Researcher: The target is peptidase inhibitor I78 family protein.

Target sequence: MNKIFMVPLIFLTACASLDGPAQQPTGPAVPAPADDTCNAAQHAGLVGQDATALERVLLMGPVRIIRPGDAVTMDFRPERINFHIDDSNRITSITCT

Starting minibinder: MKRIIRRIIRIIIKIILKILEKLAKNLKKKDKKKIRIIRKIIRILKRIIRKYKKKYHKKVGKEMNANKALKEMSEIEDFLQQLDLIAKALLHLQ

This is the structural model for those sequences.
């Protein structure tokens, strides 16, 4: 009996995930301090802002602006700051790749 | 696009970056015209790179040099985007 109830409870947990508020993607919007090889923490306040906010920020290092559907190189450059933009033109996350 | 032309564009990018760095340290109202000229140059270089990227996409898979050239042109495009962001930021600070 307990084994059968555990299976339905797992299924209900999955349904609750579908009914809840929109879940954030896994992982932080800004790299953890140990992974922040591109000084992303300095720009954390840009997350959630319109992409035009980047026009008011002096970014002297390597930078990439990534929009939906962009083809980007698969190279790894830990010093390059990447700003990810959604379909609403908002900055959703910062990565160092 | 020939390797020499890509090399020349990289040199131009380095010169523009050096100019923008100097302007960032001591920005004056009279420098606004210089920054607008720099943005025109960046726009021209972006157009050139995009045109040649389209040509090289037709060659991908047929020539080993086409893949290397596309990677280099994408790196140049990223640099030009960086320069444009710097120039825009300096115009806002005036």
């Amino acid at each position: 009996m307990n084994k059968i109830f555990m299976v339905p409870l797992i299924f209900l947990t999955a349904c609750a995930s579908l009914d809840g508020p929109a879940q954030q993607p896994t992982g932080p919007a800004v790299p953890a301090p140990a992974d922040d090889t591109c000084n992303a923490a300095q720009h954390a306040g840009l997350v959630g802002q319109d992409a035009t906010a980047l026009e008011r920020v002096l970014l002297m290092g390597p930078v990439r602006i990534i929009r939906p559907g962009d083809a980007v190189t698969m190279d790894f450059r830990p010093e390059r700051i990447n700003f990810h933009i959604d379909d609403s033109n908002r900055i959703t996350s910062i990565t160092c790749t | 696009m020939k390797r020499i032309i890509r090399r020349i564009i990289r040199i131009i990018i380095k010169i523009i970056l050096k100019i923008l760095e100097k302007l960032a340290k001591n920005l004056k109202k009279k420098d606004k015209k210089k920054i607008r000229i720099i943005r025109k140059i960046i726009r021209i270089l972006k157009r050139i790179i995009r045109k040649y990227k389209k040509k090289y996409h037709k060659k991908v898979g047929k020539e080993m040099n086409a893949n290397k050239a596309l990677k280099e042109m994408s790196e140049i495009e990223d640099f030009l985007q960086q320069l444009d962001l710097i120039a825009k930021a300096l115009l806002h600070l005036q």

Modeller: Every structure here, and every gain or loss in binding, is a computed prediction that has not been checked by measurement.

Researcher: What do the binder mutations p.Lys88Tyr and p.His92Asn do in the first round?

Modeller: The pair ranks worse, so the starting design remains the incumbent, our best so far. Both positions lie in binder helix 3. Neither design has a reliable placement on the target, so contacts cannot explain the difference.

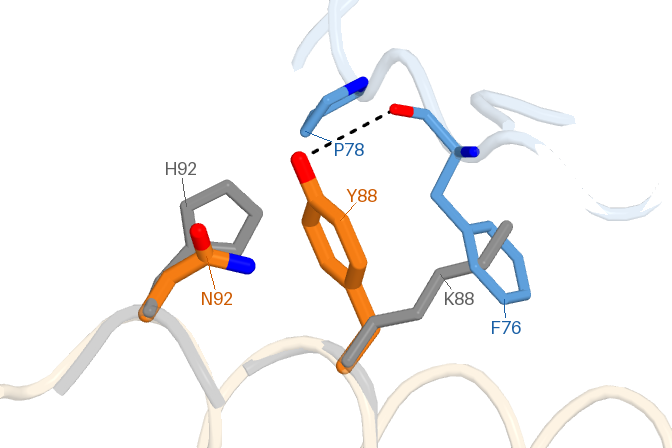
Mutations p.Lys88Tyr and p.His92Asn with target Phe76 and Pro78, the old binder overlaid on the new pose, with old side chains gray, new ones orange and target residues blue. Dashes in these pictures mark polar contacts in a single prediction; the text goes by what most predictions agree on, which may be fewer bonds.

Researcher: What about p.Phe79Tyr, p.Ala89Leu and p.His92Arg, in the same helix?

Modeller: Predicted affinity is far higher, and all three carry forward. The binder now adopts a defined pose. Its Tyr79 rests on target Pro62 and hydrogen-bonds to target Arg77, while Leu89, longer than alanine, reaches target Arg56 and Leu58. Binder Arg92 forms a salt bridge with target Glu55, though it also lies against the like-charged Arg56. No single mutation can take the credit.

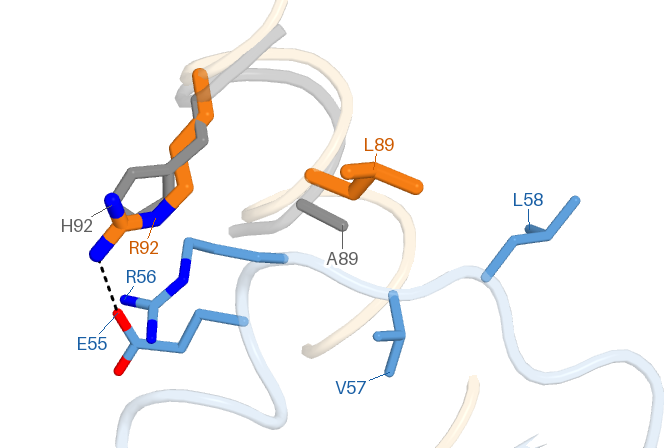
Mutations p.Ala89Leu and p.His92Arg with target Glu55, Arg56 and Leu58.

Researcher: How do p.Glu75Ser, p.Ile86Leu and p.Lys88Met fare?

Modeller: They rank far worse and are dropped. In the incumbent, Glu75 lies against target Arg77, Ile86 grazes target Leu58 and Leu59, and Lys88 makes a salt bridge with target Glu55. The variant has no dependable pose, perhaps because it removes two charges that complement the target.

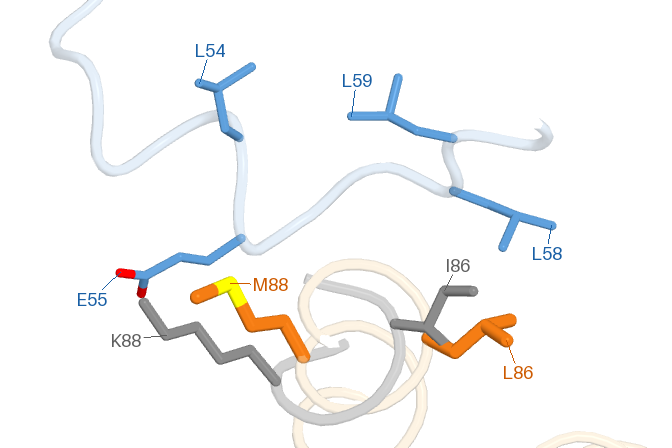
Mutations p.Lys88Met and p.Ile86Leu overlaid on the earlier pose, with target Glu55, Leu58 and Leu59.

Researcher: And p.Ala24Arg, over in helix 1?

Modeller: It is predicted to boost binding and joins the incumbent. Binder Ala24 has no consistent target contact, whereas arginine reaches target Leu58, probably using the hydrocarbon part of its long side chain. The gain comes even though binder Tyr79 loses its hydrogen bond to target Arg77.

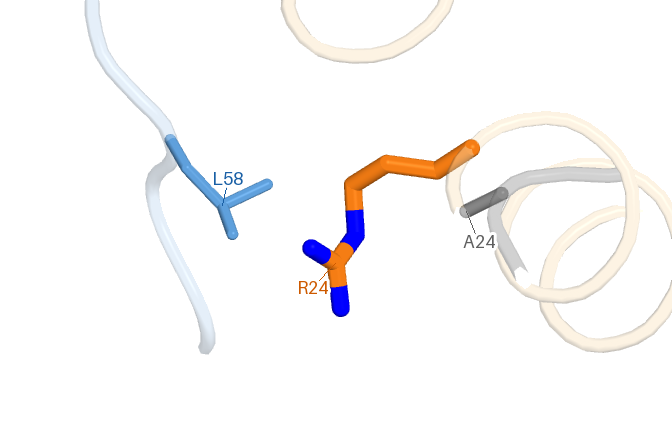
Mutation p.Ala24Arg with target Leu58.

Researcher: What happens with p.Ser74Thr, p.Glu75Leu and p.Tyr79Phe in helix 3?

Modeller: Predicted affinity is much lower, so the incumbent stands. Its Ser74 hydrogen-bonds to target Thr73, and its Glu75 and Tyr79 contact target Arg77 and Pro62, respectively. Adding a methyl group while removing a charge and a hydroxyl leaves the binder without a clear placement, suggesting that this stretch benefits from polar groups.

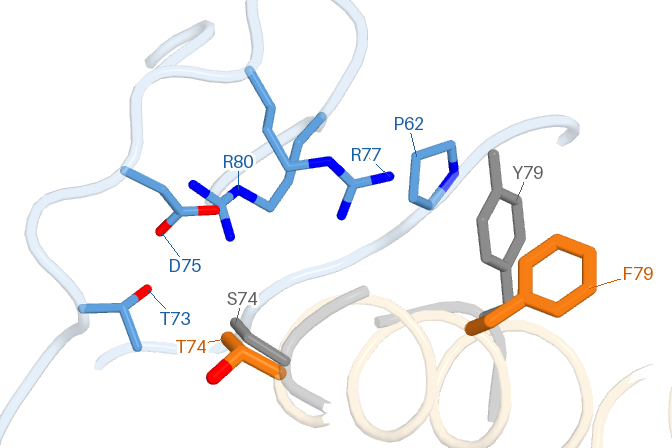
Mutations p.Tyr79Phe and p.Ser74Thr overlaid on the earlier pose, with target Pro62, Thr73 and Arg77.

Researcher: What comes of p.Glu21Arg with p.Leu93Met?

Modeller: The pair is computed to be unfavorable and is discarded. Binder position 21, in helix 1, only brushes target Met60 with either charge, and position 93, in helix 3, makes no lasting contact before or after. The contacts do not explain the loss.

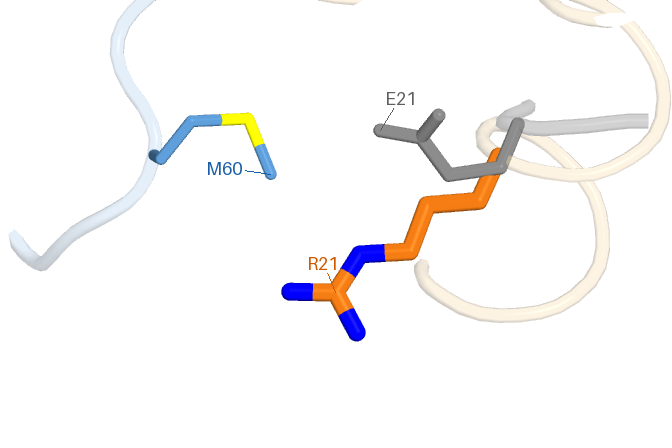
Mutation p.Glu21Arg with target Met60.

Researcher: Suppose p.Glu75Leu and p.Tyr79Phe come with p.Asn65Pro instead?

Modeller: That ranks far worse, leaving the incumbent unchanged. Binder Asn65 has no stable target contact, but proline could distort helix 3. With the pose uncertain, the contacts to target Arg77 and Pro62 can no longer be assigned. Two rounds now cast suspicion on the shared mutations at 75 and 79, without separating them.

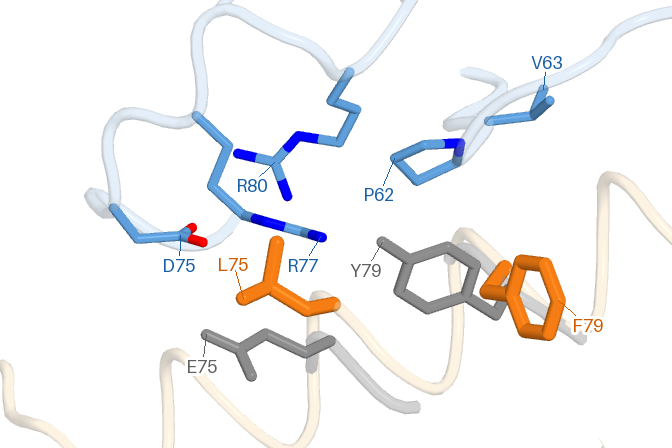
Mutations p.Glu75Leu and p.Tyr79Phe overlaid on the earlier pose, with target Pro62 and Arg77.

Researcher: How about p.Gln82Arg, p.Leu85Phe and p.Leu89Ile?

Modeller: They are predicted to diminish binding sharply and are not kept. Along helix 3, the incumbent's Gln82 hydrogen-bonds to the backbone of target Leu59 and Met60 and touches Gly61 and Val63. Its Leu85 meets target Leu54 and Val63, and its Leu89 meets target Arg56 and Leu58. No convincing pose survives, possibly because bulkier or differently branched side chains spoil a close fit.

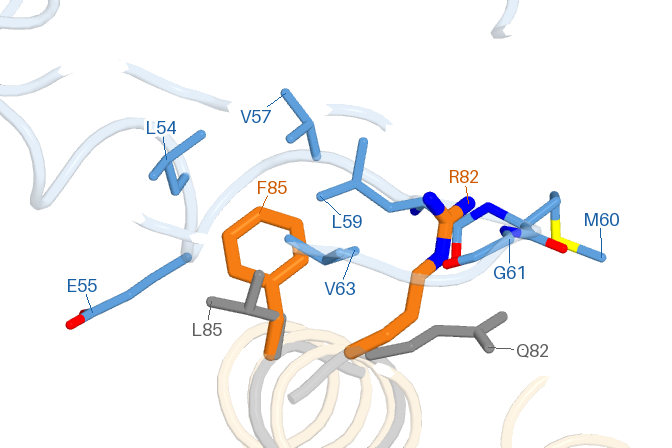
Mutations p.Gln82Arg and p.Leu85Phe overlaid on the earlier pose, with target Leu54, Leu59, Met60 and Val63.

Researcher: What does p.Gln81Thr do alone?

Modeller: It is predicted to be harmless, ranking about the same, so the incumbent stays. At this helix 3 position, glutamine and the shorter threonine both sit against target Val63 and Ile65.

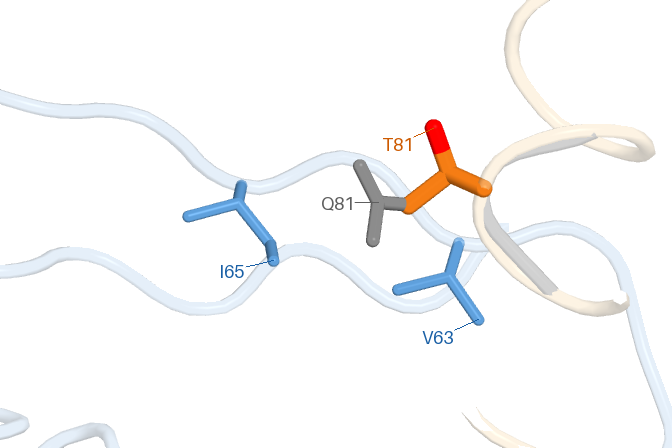
Mutation p.Gln81Thr with target Val63 and Ile65.

Researcher: And a round combining p.Tyr79Glu, p.Leu85Phe and p.Lys88His?

Modeller: It is computed to be strongly unfavorable and is set aside. The binder no longer settles into a pose. Glutamate removes the ring that covers target Pro62, phenylalanine may crowd target Leu54 and Val63, and the mostly neutral histidine is unlikely to replace lysine's salt bridge to target Glu55. Any of these could contribute.

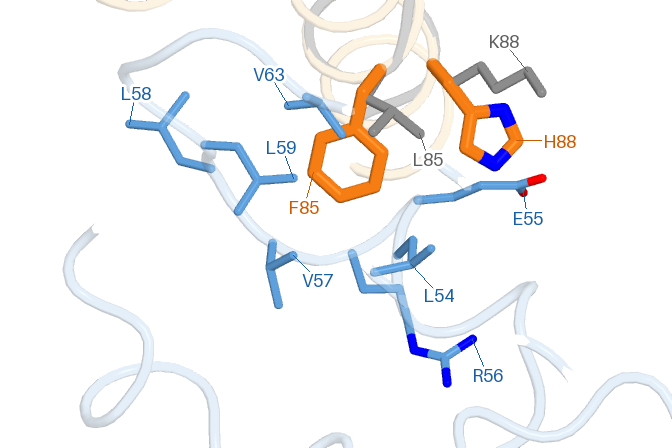
Mutations p.Leu85Phe and p.Lys88His overlaid on the earlier pose, with target Leu54, Glu55 and Val63.

Researcher: What if p.Gln81Thr returns alongside p.Asp31Phe?

Modeller: Predicted affinity is higher, and both enter the incumbent. Binder Thr81 preserves the contacts with target Val63 and Ile65. Since that mutation alone is about neutral, the gain points to Phe31, at least in this pairing. Yet position 31, in binder helix 2, has no persistent target contact as either residue, so the reason is unclear.

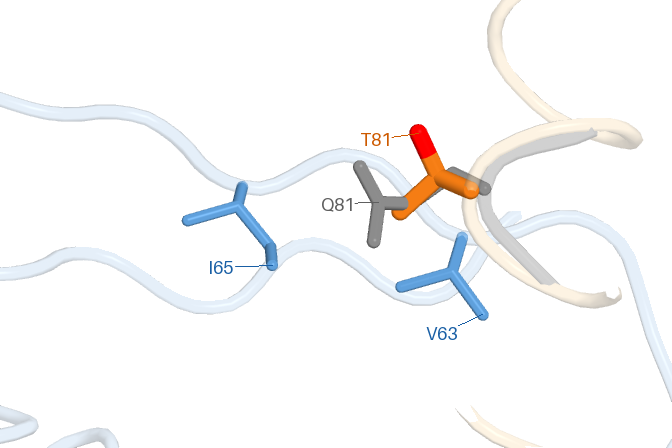
Mutation p.Gln81Thr with target Val63 and Ile65.

Researcher: Where do p.Arg24Glu, p.Asp78Lys and p.Leu85Gly lead?

Modeller: They rank far worse, and none is retained. The incumbent's Arg24 touches target Leu58, while its Asp78, in helix 3, forms salt bridges with target Arg77 and Arg80. The variant cannot be placed reliably. Lysine may repel those arginines, and glycine removes the side chain facing target Leu54 and Val63 and may loosen the helix.

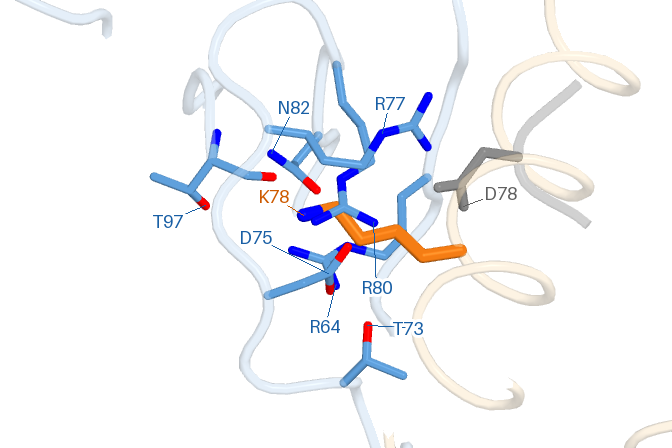
Mutation p.Asp78Lys overlaid on the earlier pose, with target Asp75, Arg77 and Arg80.

Researcher: What is the effect of p.Thr81Ser?

Modeller: Predicted affinity is far lower, so threonine stays. Serine still touches target Val63 but loses Ile65, and binder Arg24 also loses target Leu58. Glutamine and threonine both reach the two hydrophobic residues on this target strand, so position 81 seems to need enough bulk to span them. Serine, just a methyl smaller than threonine, falls short.

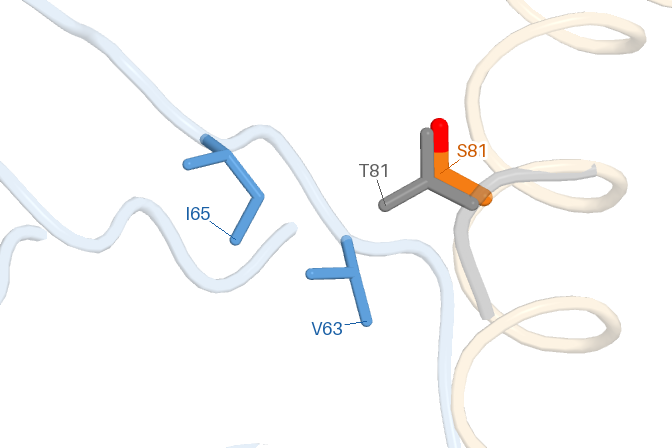
Mutation p.Thr81Ser with target Val63 and Ile65.

Researcher: How do p.Lys32Arg, p.Lys71Phe and p.Leu83Ala compare with the incumbent?

Modeller: They rank better, and all three carry forward. In helix 3, binder Lys71 contacts only target Asp75, whereas the phenylalanine ring spreads across Thr73, Met74 and Asp75. Binder Glu75 also gains a salt bridge to target Arg77, and binder Leu85 gains contact with target Glu55. Positions 32, in helix 2, and 83, in helix 3, have no regular target contact either way. Phe71 is a plausible contributor, but it is not isolated.

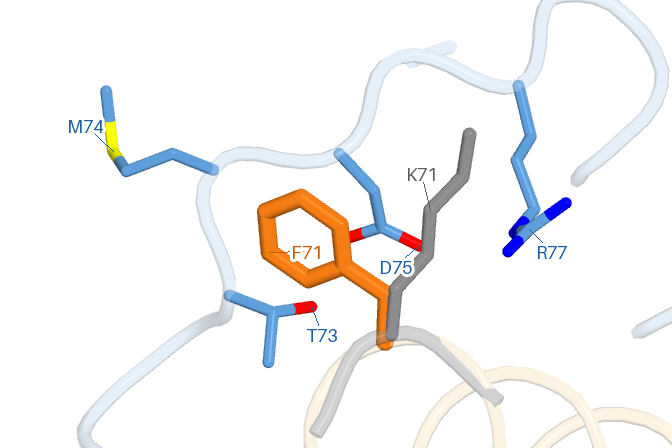
Mutation p.Lys71Phe with target Thr73, Met74, Asp75 and Arg77.

Researcher: What about p.Phe71His with p.Ser74Asn?

Modeller: They are predicted to be harmful, and the incumbent holds. Histidine trades the packing across target Thr73, Met74 and Asp75 for hydrogen bonds to target Arg77. Binder Asn74 touches target Thr73 but lacks serine's hydrogen bond, and binder Leu85 loses target Glu55. The new polar contacts apparently do not make up for these losses.

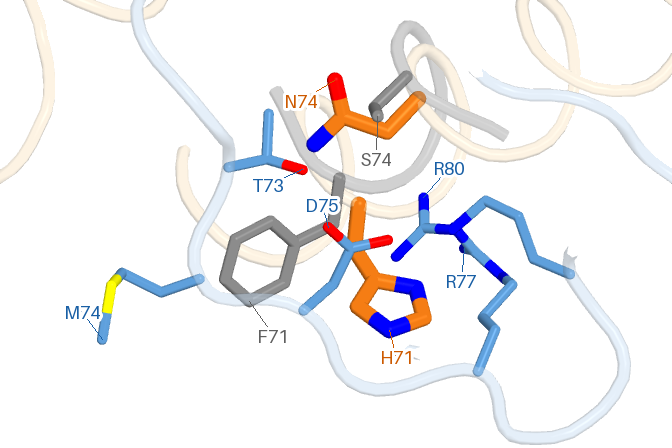
Mutations p.Phe71His and p.Ser74Asn with target Thr73, Met74, Asp75 and Arg77.

Researcher: And p.Phe71Tyr with p.Leu85Tyr?

Modeller: Predicted affinity is lower, so neither is adopted. Binder Tyr71 keeps target Thr73 and Asp75 but loses Met74. Binder Tyr85 keeps target Leu54 and Glu55 and exchanges Val63 for Leu59 and Ile65, while binder Thr81 loses Ile65. The larger ring may be disturbing its neighbor's fit.

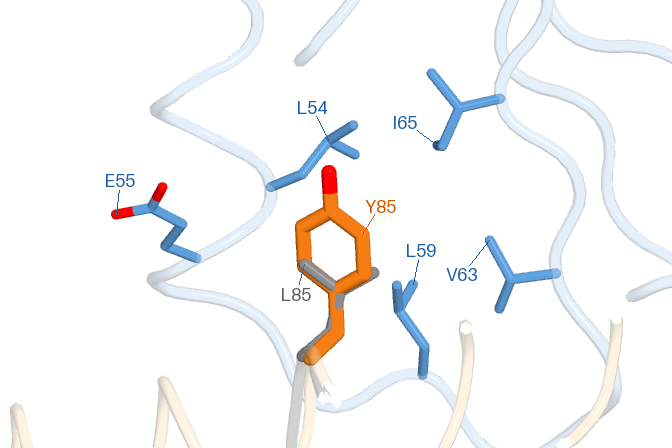
Mutation p.Leu85Tyr with target Leu54, Glu55, Leu59, Val63 and Ile65.

Researcher: How does a round with p.Gln82Glu and p.Ile86Val turn out?

Modeller: It ranks far worse and is rejected, with no trustworthy pose. Binder Ile86 only skims target Leu58 and Leu59, so suspicion falls more on position 82. Glutamine's amide can donate hydrogen bonds to the target backbone at Leu59 and Met60, which charged glutamate cannot do despite its similar shape. A role for valine is not excluded.

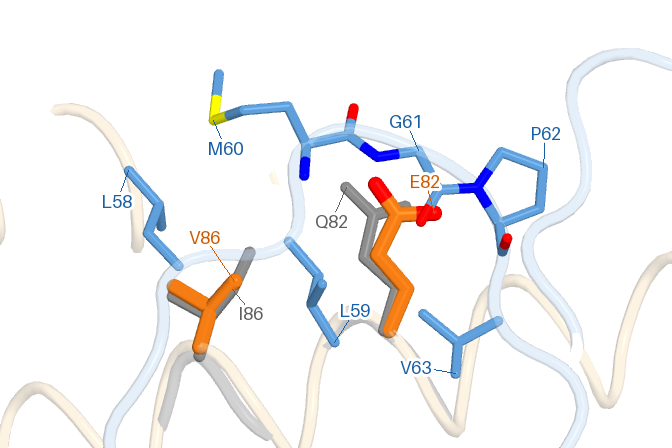
Mutations p.Gln82Glu and p.Ile86Val overlaid on the earlier pose, with target Leu58, Leu59, Met60 and Gly61.

Researcher: What do p.Tyr79Phe and p.Leu85Ile do together?

Modeller: They are predicted to diminish binding greatly, so the incumbent remains. Its Tyr79 rests on target Pro62 and its Leu85 on target Leu54, Glu55 and Val63, but the variant's placement is uncertain. The missing hydroxyl or isoleucine's branching near the backbone could be responsible. Every design with Phe79 lacks a reliable pose, though that position never changes alone.

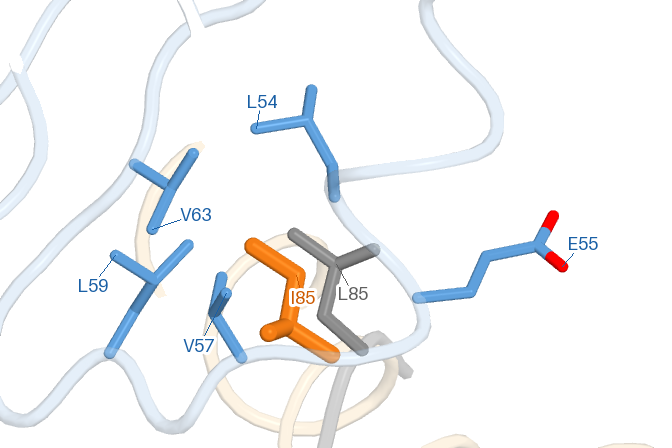
Mutation p.Leu85Ile overlaid on the earlier pose, with target Leu54, Glu55 and Val63.

Researcher: And p.Asp78Ala?

Modeller: Predicted affinity is about unchanged, and the incumbent keeps aspartate. Alanine preserves the packing against target Pro62 and Arg80 and the backbone-to-backbone hydrogen bond with target Val63. It gives up a salt bridge to Arg80 but also removes a negative charge near target Asp75, and those effects may cancel.

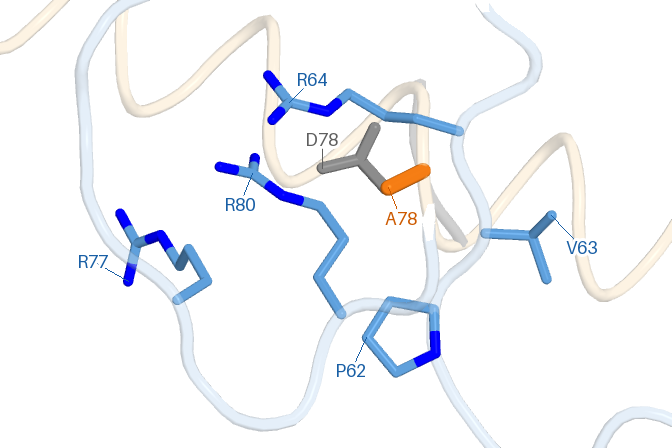
Mutation p.Asp78Ala with target Pro62, Val63 and Arg80.

Researcher: Which design is best overall?

Modeller: It is the incumbent carrying p.Ala24Arg, p.Asp31Phe, p.Lys32Arg, p.Lys71Phe, p.Phe79Tyr, p.Gln81Thr, p.Leu83Ala, p.Ala89Leu and p.His92Arg. It ranks far better than the start and has a confidently predicted interface.

Final sequence: MKRIIRRIIRIIIKIILKILEKLRKNLKKKFRKKIRIIRKIIRILKRIIRKYKKKYHKKVGKEMNANKALFEMSEIEDYLTQADLIAKLLLRLQ

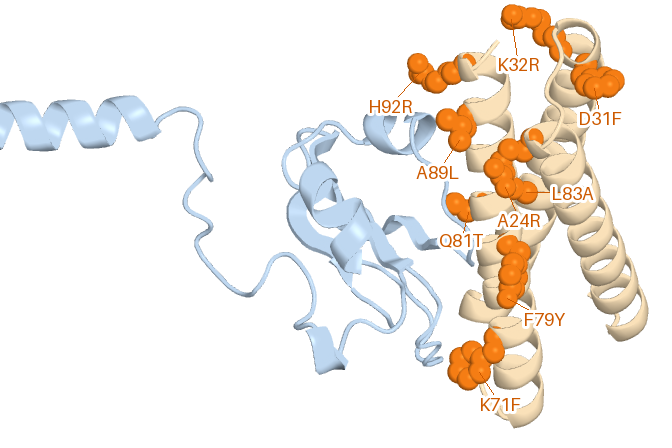
The final complex, with the target pale blue, the binder pale orange and side chains that differ from the start as orange spheres.

Researcher: So what does this target want from a binder?

Modeller: The predictions favor an interface carried by helix 3, supported by Arg24 from helix 1 on target Leu58. At its center, binder Gln82 offers an amide to the target backbone, and position 81 needs enough side chain to span target Val63 and Ile65. Binder Leu85 and Leu89 cover the hydrophobic surface around target Leu54, Val63 and Leu58, while binder Tyr79 covers target Pro62.

Toward one end, they favor binder Phe71 across target Thr73 to Asp75, with binder Leu70 touching Thr73 and Ser74 hydrogen-bonding to it. Complementary charges flank the center: binder Glu75 pairs with target Arg77, and binder Lys88 and Arg92 with target Glu55. Binder position 78 accepts either aspartate or alanine.

The clearest thing to avoid is shrinking position 81 to serine. The predictions also disfavor charging position 82, reshaping Leu85, replacing Tyr79, putting polar rings at 71 or lysine at 78, and removing the charges at 75 and 88, although those warnings all rest on combined mutations.